Residue Swaps in an Antibody Fv Against the Bacterial Hydrogenase Maturation Factor HypA

The target is the hydrogenase maturation factor HypA, from bacteria, and its sequence is: MHEMSIAQSIVDIVEKEMASHGVEQLKAVNISVGKWAAVVPEQLAFCFSMLTADTNMAGATLSIREVPLGYTCSGCGAEFTAGEMSIVCPRCGDTHIDLTSGRELSIESIEVAD
The binder is an antibody Fv, a VH paired with a VL, and it started out as: VH: QVQLQESGPGLVKPSETLSLTCTVSGGGASVGKGSWGWIRQPPGKGLEWIGSIYKGGITYYNPSLKSRVTISVDTSKNQFSLKMNSMTAADTAVYYCARLQRFISLSGPPYTEVTFKYWGQGTLVTVSS VL: QSALTQPPSVSGAPGQRVAISCTGSSAYIGPDNSVHWYQQLPRTAPKLLIYGNKLRRSGVPDRFSGSQSGTSASLVITGLQPEDEADYFCQSYNDSTGRNVFGTGTKVTVL

Predicted structure:
């Protein structure tokens, strides 16, 4: 399962960082997920909870921040964001726009007990 | 949810020692399992970190207040305290106790961060003859 | 004297965007530091608003956002509302010294 594989990767990274910093209990994992990252946030959070249930991460929250679609116009260099797919630059009307953010899936931080 | 309550005298004479206590309650909180801090705010002015005590007893203090400050924990009463010697009029302020929240940033090379997530209501301490 | 400097005040009409800067030395704002933001309503304790540069505490509206670049950080309030009138403080932590510092504070006035 796509979300299960991603959740396992998150758990592996977090477990490694907990060990490196002597962390015994986890409170939360803060991640960013782009609107176009092809990830269902509820399913990811469920998979995370399943993988952590019998570990020193039990009860920790997977906190997800949605990253909106960000664009750069090839015509005028304008940078803008949108809640949905954009096909035209709002500054100059050019249709040559590049998606520059909104596909992220990254761990930003962990919150620790203590 | 964790709750913090400062207690102590509202009036202290110059050159005397301030002694404040913060009582920790709610959410099954144990003072011995957390990290705690003291912050003060002179009337109409900004926030000044006084010092912190971490789980295990390690303390850090604002260098500008060095040698005047001691922070300690009493697990039997679920409290932590601030003692500040040699008080002057410049020490008149609202004193806050707070619980620290540690987190580790992973967006680049890892580093540890600290915030003050839960605060007491504050208590005004006036230093006057 | 604070290691983190903020403008003393900013103002905006309802619905407008305001930005609060926080600048400091590389010991407190740099690649190995984050900036955290607190809102203090009149006669109340400060409340953690934004941490880790850009993470909102639970219950904080998305019109509040934060960022950091170089030795500077910014808190932005869009769609300014009357209840946003408060003092705002940045804070950072230096892990090598264990020291915390708060910014000089910014009063936000809603016109």
């Amino acid at each position: 399962m796509h979300e299960m594989s991603i959740a396992q990767s998150i758990v592996d990274i977090v477990e490694k960082e907990m060990a490196s910093h002597g962390v015994e209990q986890l409170k939360a994992v803060n991640i960013s997920v782009g609107k176009w990252a092809a990830v269902v946030p509820e399913q990811l959070a469920f998979c995370f909870s399943m993988l952590t249930a019998d570990t020193n991460m039990a009860g920790a929250t997977l906190s997800i921040r949605e990253v909106p679609l960000g664009y750069t116009c090839s015509g005028c260099g304008a940078e803008f964001t949108a809640g949905e797919m954009s096909i035209v630059c709002p500054r100059c009307g050019d249709t040559h726009i590049d998606l520059t953010s909104g596909r992220e899936l990254s761990i930003e931080s962990i919150e620790v007990a203590d | 949810q964790v709750q913090l309550q400062e207690s102590g005298p509202g009036l202290v004479k110059p050159s005397e020692t301030l002694s404040l206590t913060c009582t920790v309650s709610g959410g099954g909180a144990s003072v011995g399992k957390g990290s705690w801090g003291w912050i003060r705010q002179p009337p109409g002015k900004g926030l000044e970190w006084i010092g912190s005590i971490y789980k295990g007893g390690i303390t850090y203090y604002n260098p500008s207040l060095k040698s005047r400050v001691t922070i300690s924990v009493d697990t039997s009463k679920n409290q932590f305290s601030l003692k500040m010697n040699s008080m002057t009029a410049a020490d008149t302020a609202v004193y806050y106790c707070a619980r620290l929240q540690r987190f580790i940033s992973l967006s680049g090379p890892p580093y540890t961060e600290v915030t003050f997530k839960y605060w007491g209501q504050g208590t005004l301490v006036t230093v006057s003859s | 004297q604070s290691a983190l400097t903020q403008p003393p005040s900013v103002s905006g009409a309802p619905g407008q965007r305001v930005a609060i800067s926080c600048t400091g030395s590389s010991a407190y704002i740099g690649p190995d530091n984050s900036v955290h933001w607190y809102q203090q309503l009149p006669r109340t304790a400060p409340k953690l608003l934004i941490y880790g540069n850009k993470l909102r505490r639970s219950g904080v509206p998305d019109r509040f956002s934060g960022s950091q670049s170089g030795t500077s950080a910014s808190l932005v309030i869009t769609g300014l509302q009357p209840e946003d009138e408060a003092d705002y403080f940045c804070q950072s932590y230096n892990d090598s010294t264990g020291r915390n510092v708060f910014g000089t504070g910014t009063k936000v006035t809603v016109l």
Every structure and every binding effect described here was computed; none of it was measured at the bench.

The first variant carried a single swap in the VH, R99->G, in the third heavy-chain loop, CDR-H3. Residues are counted straight along each chain, not by an antibody scheme. The swap took away a long, positively charged side chain and left no side chain at all. What R99 did at the target could not be said, because the starting design, our first template, had no reliable predicted placement on HypA. Predicted binding was unchanged, and the template stayed as it was. The variant had no reliable placement either, so the contacts could not tell us why the loss of a charge made no difference.

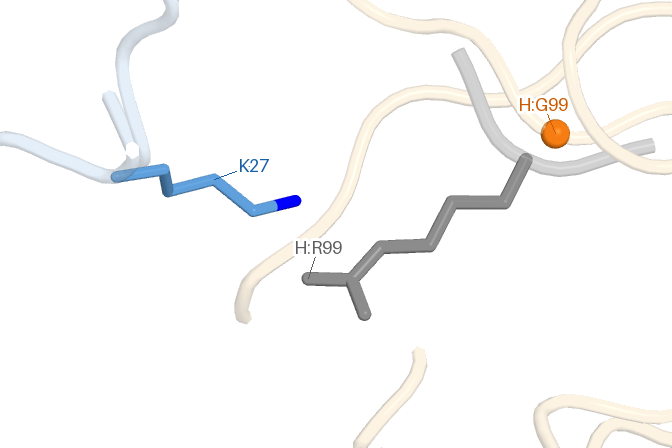
Close-up of VH R99->G, with the old side chain in gray, the new one in orange and the target's K27 in blue. Throughout, dashed lines are the polar contacts of just the one model drawn; the discussion ignores those that don't recur across predictions.

Next came VH I104->L, further along CDR-H3. Isoleucine and leucine are both greasy and equal in size; they differ in where the side chain branches. Again, the template offered no dependable contacts for I104. This variant was predicted to bind worse, and I104 was kept. With no trustworthy placement after the swap, the most we can infer is that the shape of the side chain may matter here, and not only its greasiness.

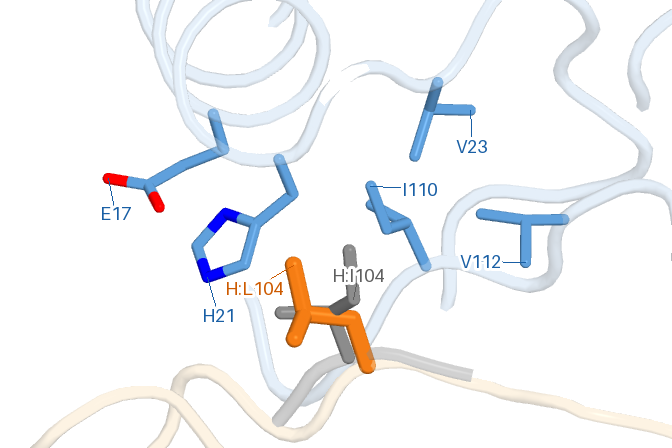
Close-up of VH I104->L, with the target's E17, H21, V23, I110 and V112 drawn.

The third variant joined two VH swaps, S35->D + S107->P. S35 sits in CDR-H1 and S107 in CDR-H3, and neither had a contact we could rely on. One swap brought in a negative charge, the other a rigid proline. Together they were expected to hurt binding, so neither was carried forward. The placement remained unclear. Proline cannot offer a backbone hydrogen for bonding, which may have counted against it, but the pair was tried only as a pair and the blame cannot be divided.

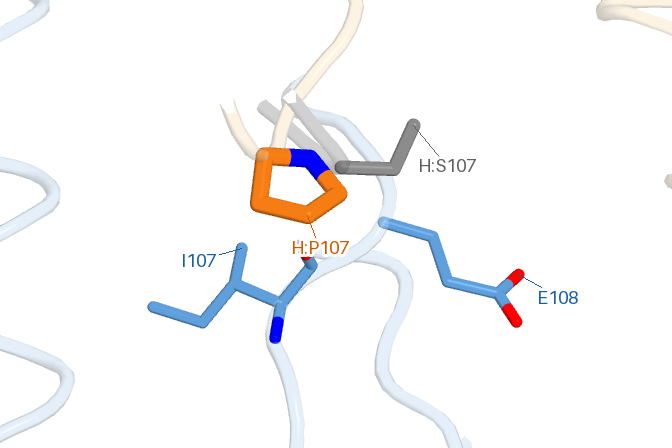
Close-up of VH S107->P, with the target's I107 and E108 drawn.

Position 107 came up again, alone this time, as VH S107->R. A small polar side chain gave way to a long, positively charged one, still with no known contacts for the serine. Predicted binding was unchanged, and the template kept its serine. There was no reliable placement to examine, so all we could say was that this spot seemed able to take a bulky, charged side chain without a predicted penalty.

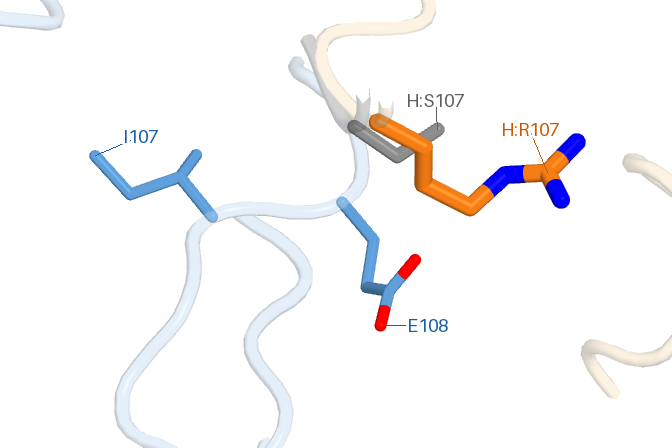
Close-up of VH S107->R, with the target's I107 and E108 drawn.

The next variant touched both chains: VH R102->Q + VL L55->K. R102 is in CDR-H3 and lost its charge; L55 is in CDR-L2 and went from greasy to positively charged. The template gave no firm contacts for either one. The combination was predicted to bind worse, and both original residues stayed. Either the lost charge or the lost greasy side chain could be behind it, and without a dependable placement the two could not be told apart.

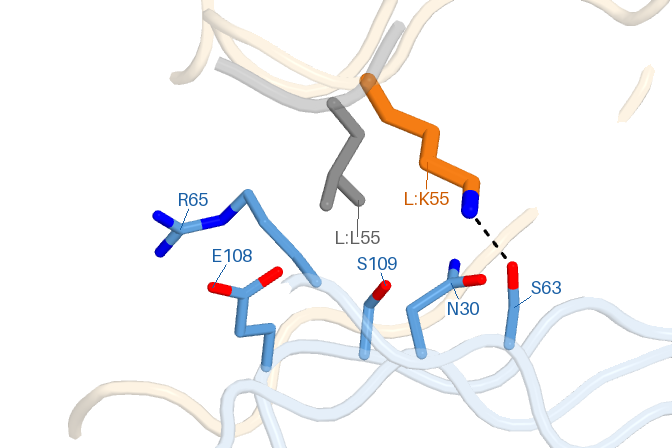
Close-up of VL L55->K, with the target's N30, S63, R65, E108 and S109 drawn.

Then three CDR-H3 swaps arrived at once: VH Q101->W + R102->I + S105->N. Q101 became a large aromatic, R102 became greasy and uncharged, and S105 became a slightly larger polar residue. None had a dependable contact beforehand. Predicted binding was reduced, and the template was left alone. The placement was still unresolved, so the result speaks only for the trio. It was, however, the second variant without the arginine at 102 to fall short, each time in mixed company.

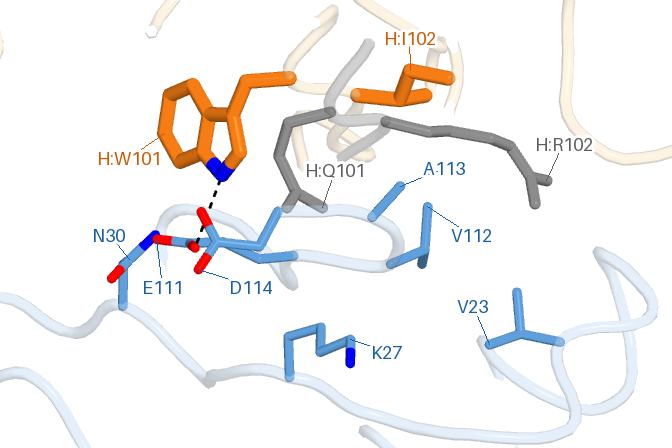
Close-up of VH Q101->W and R102->I, with the target's V23, K27, N30, E111, V112, A113 and D114 drawn.

We returned to position 104 with VH I104->K, which put a positive charge where the greasy isoleucine had been. The contacts of I104 were still unknown at this stage. The swap was expected to hurt, and isoleucine remained in the template. No reliable placement emerged. Since leucine had also done worse, a greasy character alone was evidently not enough in the predictions; lysine lacks even that, which is a plausible reason for its result.

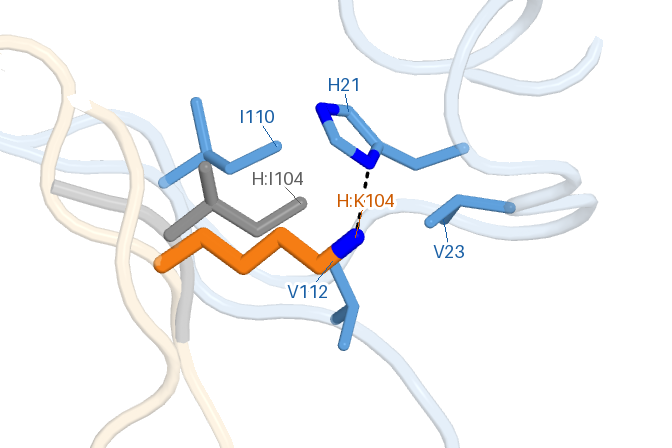
Close-up of VH I104->K, with the target's H21, V23, I110 and V112 drawn.

The neighboring position was next, with VH F103->Y. This is a small change: tyrosine is phenylalanine with a hydroxyl group on the end of the ring. F103 had no dependable contacts to report. Here the variant was predicted to bind better, and it became the new template. It also came with a placement we could read, in which Y103 lay against the target's S109 and E111. Both are polar, and a ring with a polar tip may suit them better than a purely greasy one.

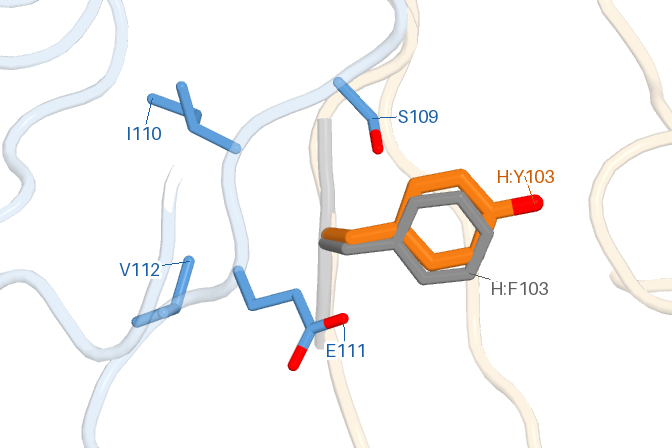
Close-up of VH F103->Y, with the target's S109, I110, E111 and V112 drawn.

With contacts now visible, the following variant combined three VH swaps: G34->N + S35->A + L106->K. In CDR-H1, G34 only grazed the target's D114, while S35 shared a backbone-to-backbone hydrogen bond with it. In CDR-H3, L106 did more, resting against E17, I107 and S109 and pairing backbone to backbone with E108. Predicted binding was greatly reduced, and none of the three was kept. The readable placement vanished as well. Exchanging a well-buttressed leucine for a charged lysine is a likely contributor, but the three swaps were never separated.

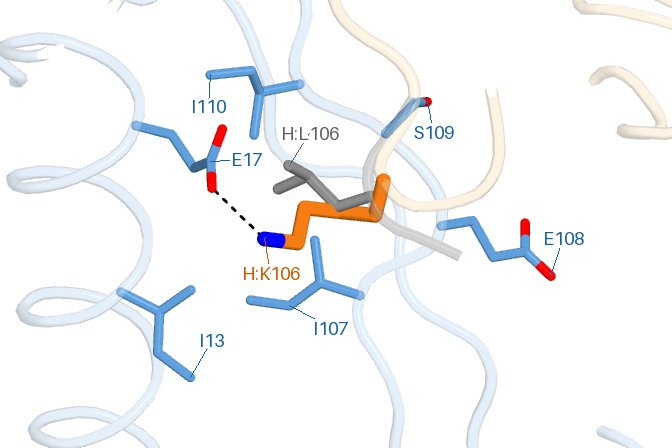
Close-up of VH L106->K, with the target's I13, E17, I107, E108, S109 and I110 drawn.

Attention moved to the light chain with VL L55->F in CDR-L2. In the template, L55 made only slight contact with the target's R65 and E108. Phenylalanine was expected to help, and it was carried forward. The new ring reached N30 and I31 as well as R65 and E108. Nearby, VL Y51 now touched N30 and VL K54 touched E108, while VH Y103 and L106 both let go of S109. A broad, flat aromatic probably covers this patch more fully than leucine could.

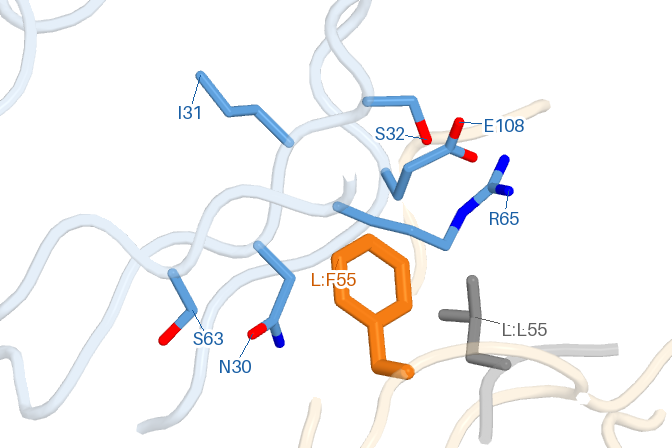
Close-up of VL L55->F, with the target's N30, I31, S32, S63, R65 and E108 drawn.

Its neighbor followed: VL K54->Q, also in CDR-L2. K54 had a mixed position, forming a salt bridge with the target's E108 while sitting close to R65, which carries the same positive charge. Losing the lysine was predicted to improve binding, and Q54 joined the template. The glutamine gave up the salt bridge but made a hydrogen bond to R65 and lay against it. Relief from the like charges is the simplest explanation, and it would have to outweigh the lost salt bridge.

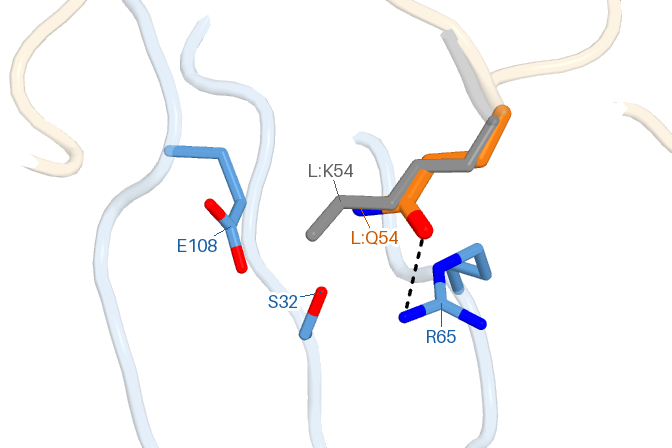
Close-up of VL K54->Q, with the target's S32, R65 and E108 drawn.

The next variant had three parts: VH V31->I + VH S107->K + VL Q54->Y. V31, in CDR-H1, had no steady contact. S107 lay against E108 and shared a backbone-to-backbone hydrogen bond with it, and Q54 had its hydrogen bond to R65. The set was predicted to bind better, and all three swaps were carried forward. I31 still touched nothing steadily, K107 had only light contact with I107 and E108, and Y54 lay against R65 without the hydrogen bond. Elsewhere, VH Q101 gained contact with E111 as VL Y51 lost a hydrogen bond to it. An aromatic ring can sit well against an arginine, though the credit belongs to the set.

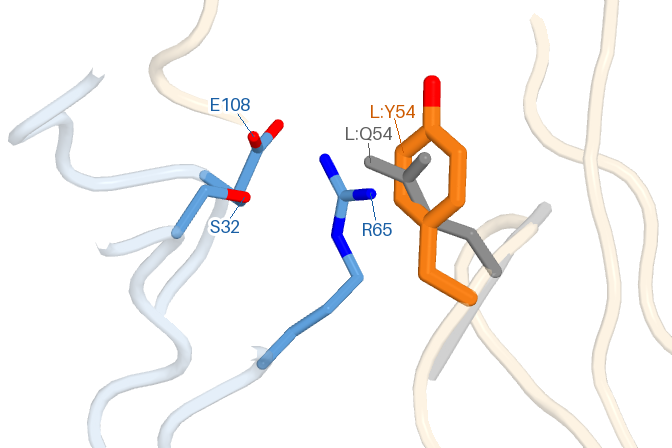
Close-up of VL Q54->Y, with the target's S32, R65 and E108 drawn.

Two VH swaps came next, S35->N + R102->Y. S35 now had only a faint contact with D114. R102 lay against V112 and held it through a backbone-to-backbone hydrogen bond. This pair was expected to hurt, and the template kept S35 and R102. Y102 retained both of the arginine's contacts, and N35 had none. Around them, VL Y51 regained its hydrogen bond and its contact with E111, while VH Q101 lost its own contact there. Those changes roughly cancel, so the contacts do not really explain the drop.

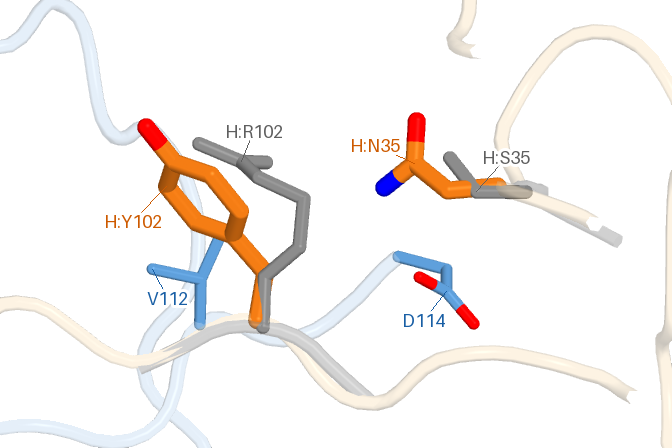
Close-up of VH S35->N and R102->Y, with the target's V112 and D114 drawn.

Position 104 was then tested with a negative charge, VH I104->E. By now we could see what I104 did: it nestled against the target's H21, I110 and V112, with a backbone-to-backbone hydrogen bond to I110. The glutamate variant was predicted to bind worse, and isoleucine stayed. E104 kept the backbone bond but touched only I110, and VH P110 lost H21. There were gains too, with L106 touching I107 and S109 and K107 forming a salt bridge with E108. The likely cost was a charged side chain in largely greasy surroundings.

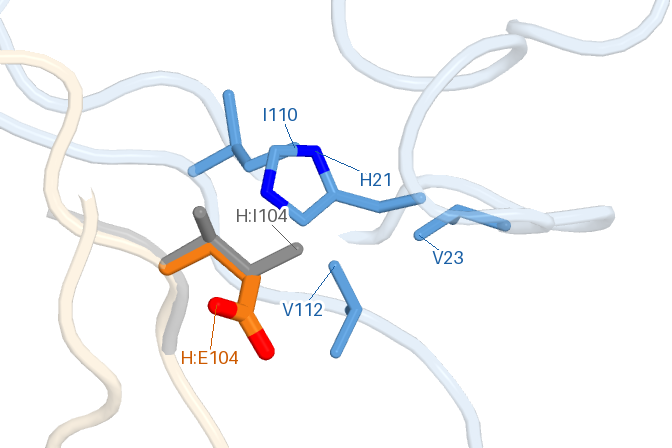
Close-up of VH I104->E, with the target's H21, V23, I110 and V112 drawn.

VL Y51->R took us outside the loops, to a framework residue. Y51 made a hydrogen bond to the target's N30 and lay against it. The arginine variant was predicted to bind far worse, so the tyrosine was kept. On its own account R51 looked busy, with hydrogen bonds to N30 and S63 and a salt bridge with E111. But VH K117 lost its salt bridge with that same E111, and VH Q101 lost its contact there and its hydrogen bond to K27. Perhaps the new charge competed for E111 at the heavy chain's expense.

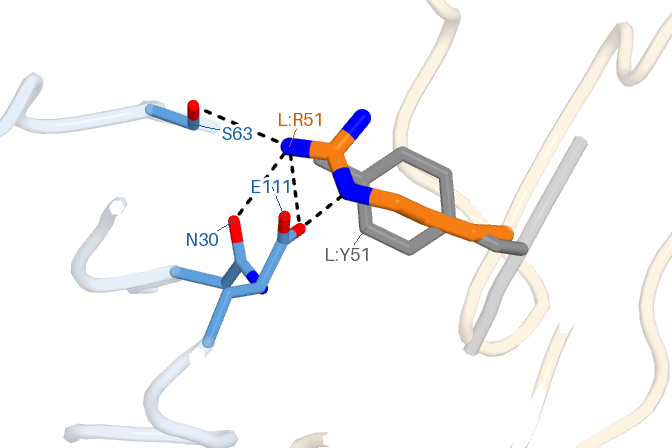
Close-up of VL Y51->R, with the target's N30, S63 and E111 drawn.

Another two-chain variant paired VH E113->Y + VL G98->N, in CDR-H3 and CDR-L3. Neither E113 nor G98 had a steady contact with the target. The pair was expected to help, and both swaps entered the template. Y113 made a hydrogen bond to S109 and lay against it, whereas N98 still touched nothing steadily. VH K107 also gained a salt bridge with E108. The visible new contacts favor the tyrosine as the source of the gain, since it can offer both a ring and a polar tip, but the two swaps were not tested apart.

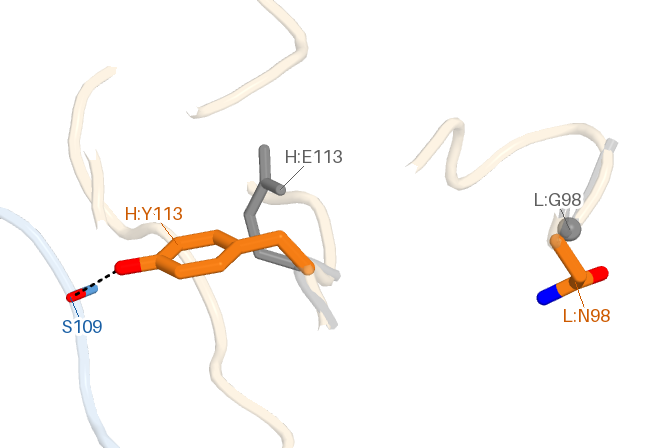
Close-up of VH E113->Y and VL G98->N, with the target's S109 drawn.

The next variant revisited CDR-L2 with VL F55->Y, adding a hydroxyl to the ring that lay against N30, I31, R65 and E108. Predicted binding was reduced, and phenylalanine stayed. This was a puzzle, because Y55 kept every one of those contacts, added S63 and made a hydrogen bond to the backbone of I31. The contacts do not account for the loss. One possibility is that the hydroxyl paid more in shed water than its new bond returned.

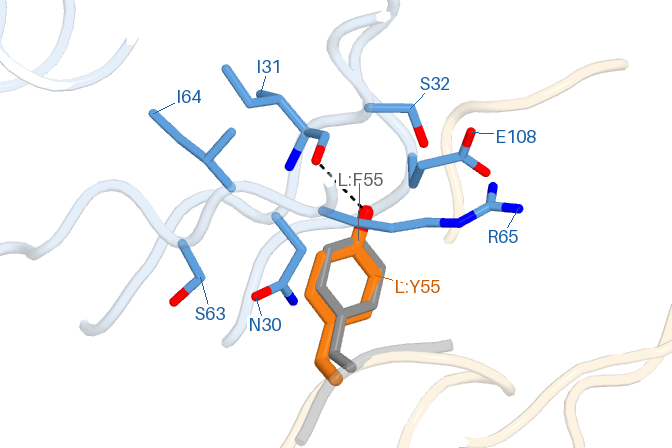
Close-up of VL F55->Y, with the target's N30, I31, S32, S63, I64, R65 and E108 drawn.

That was the end of the series, and the best design overall was the template that had taken in VH E113->Y + VL G98->N. Compared with the start, it carried V31->I, F103->Y, S107->K and E113->Y in the VH, and K54->Y, L55->F and G98->N in the VL. It was predicted to bind far better than the starting design, with a placement that was now confident. Its sequence is: VH: QVQLQESGPGLVKPSETLSLTCTVSGGGASIGKGSWGWIRQPPGKGLEWIGSIYKGGITYYNPSLKSRVTISVDTSKNQFSLKMNSMTAADTAVYYCARLQRYISLKGPPYTYVTFKYWGQGTLVTVSS VL: QSALTQPPSVSGAPGQRVAISCTGSSAYIGPDNSVHWYQQLPRTAPKLLIYGNYFRRSGVPDRFSGSQSGTSASLVITGLQPEDEADYFCQSYNDSTNRNVFGTGTKVTVL

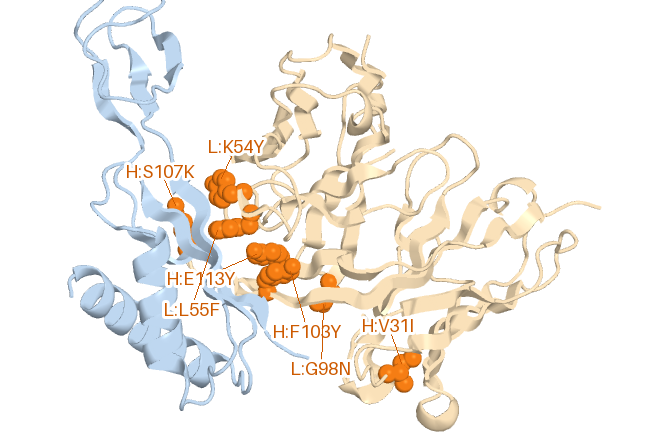
The whole final complex, with the target in pale blue, the binder in pale orange and the side chains that differ from the start as orange spheres.

So what did this target want from a binder, as far as the predictions go? Mostly a long CDR-H3 running along the target's strand from S106 to V112. In the final model, R102, I104, L106 and K107 all held that strand through backbone hydrogen bonds, at V112, I110 and E108. Between those anchors, the side chains mattered. Position 104 favored isoleucine, beside H21 and I110: leucine, lysine and glutamate each lost out alone. L106 filled a similar greasy role near E17 and I107, and lysine there is best avoided, though it was tested only in company. Tyrosine was favored at 103, against E111, and probably at 113, against S109. Position 107 was forgiving: arginine was neutral in the starting design, and lysine, which came in with other swaps, ended in a salt bridge with E108. R102 is worth keeping, with the caution that each of its replacements was tried alongside something else.

On the light chain, the predictions favored a flat, greasy ring at 55, over N30, I31, R65 and E108; phenylalanine beat both leucine and tyrosine. At 54, beside R65, an uncharged side chain was preferred to lysine, with tyrosine a reasonable but unisolated choice. Y51 should stay, since arginine there was costly despite its own new bonds. That may be the most useful lesson of the series: a swap can add contacts at its own position and still be predicted to weaken the whole.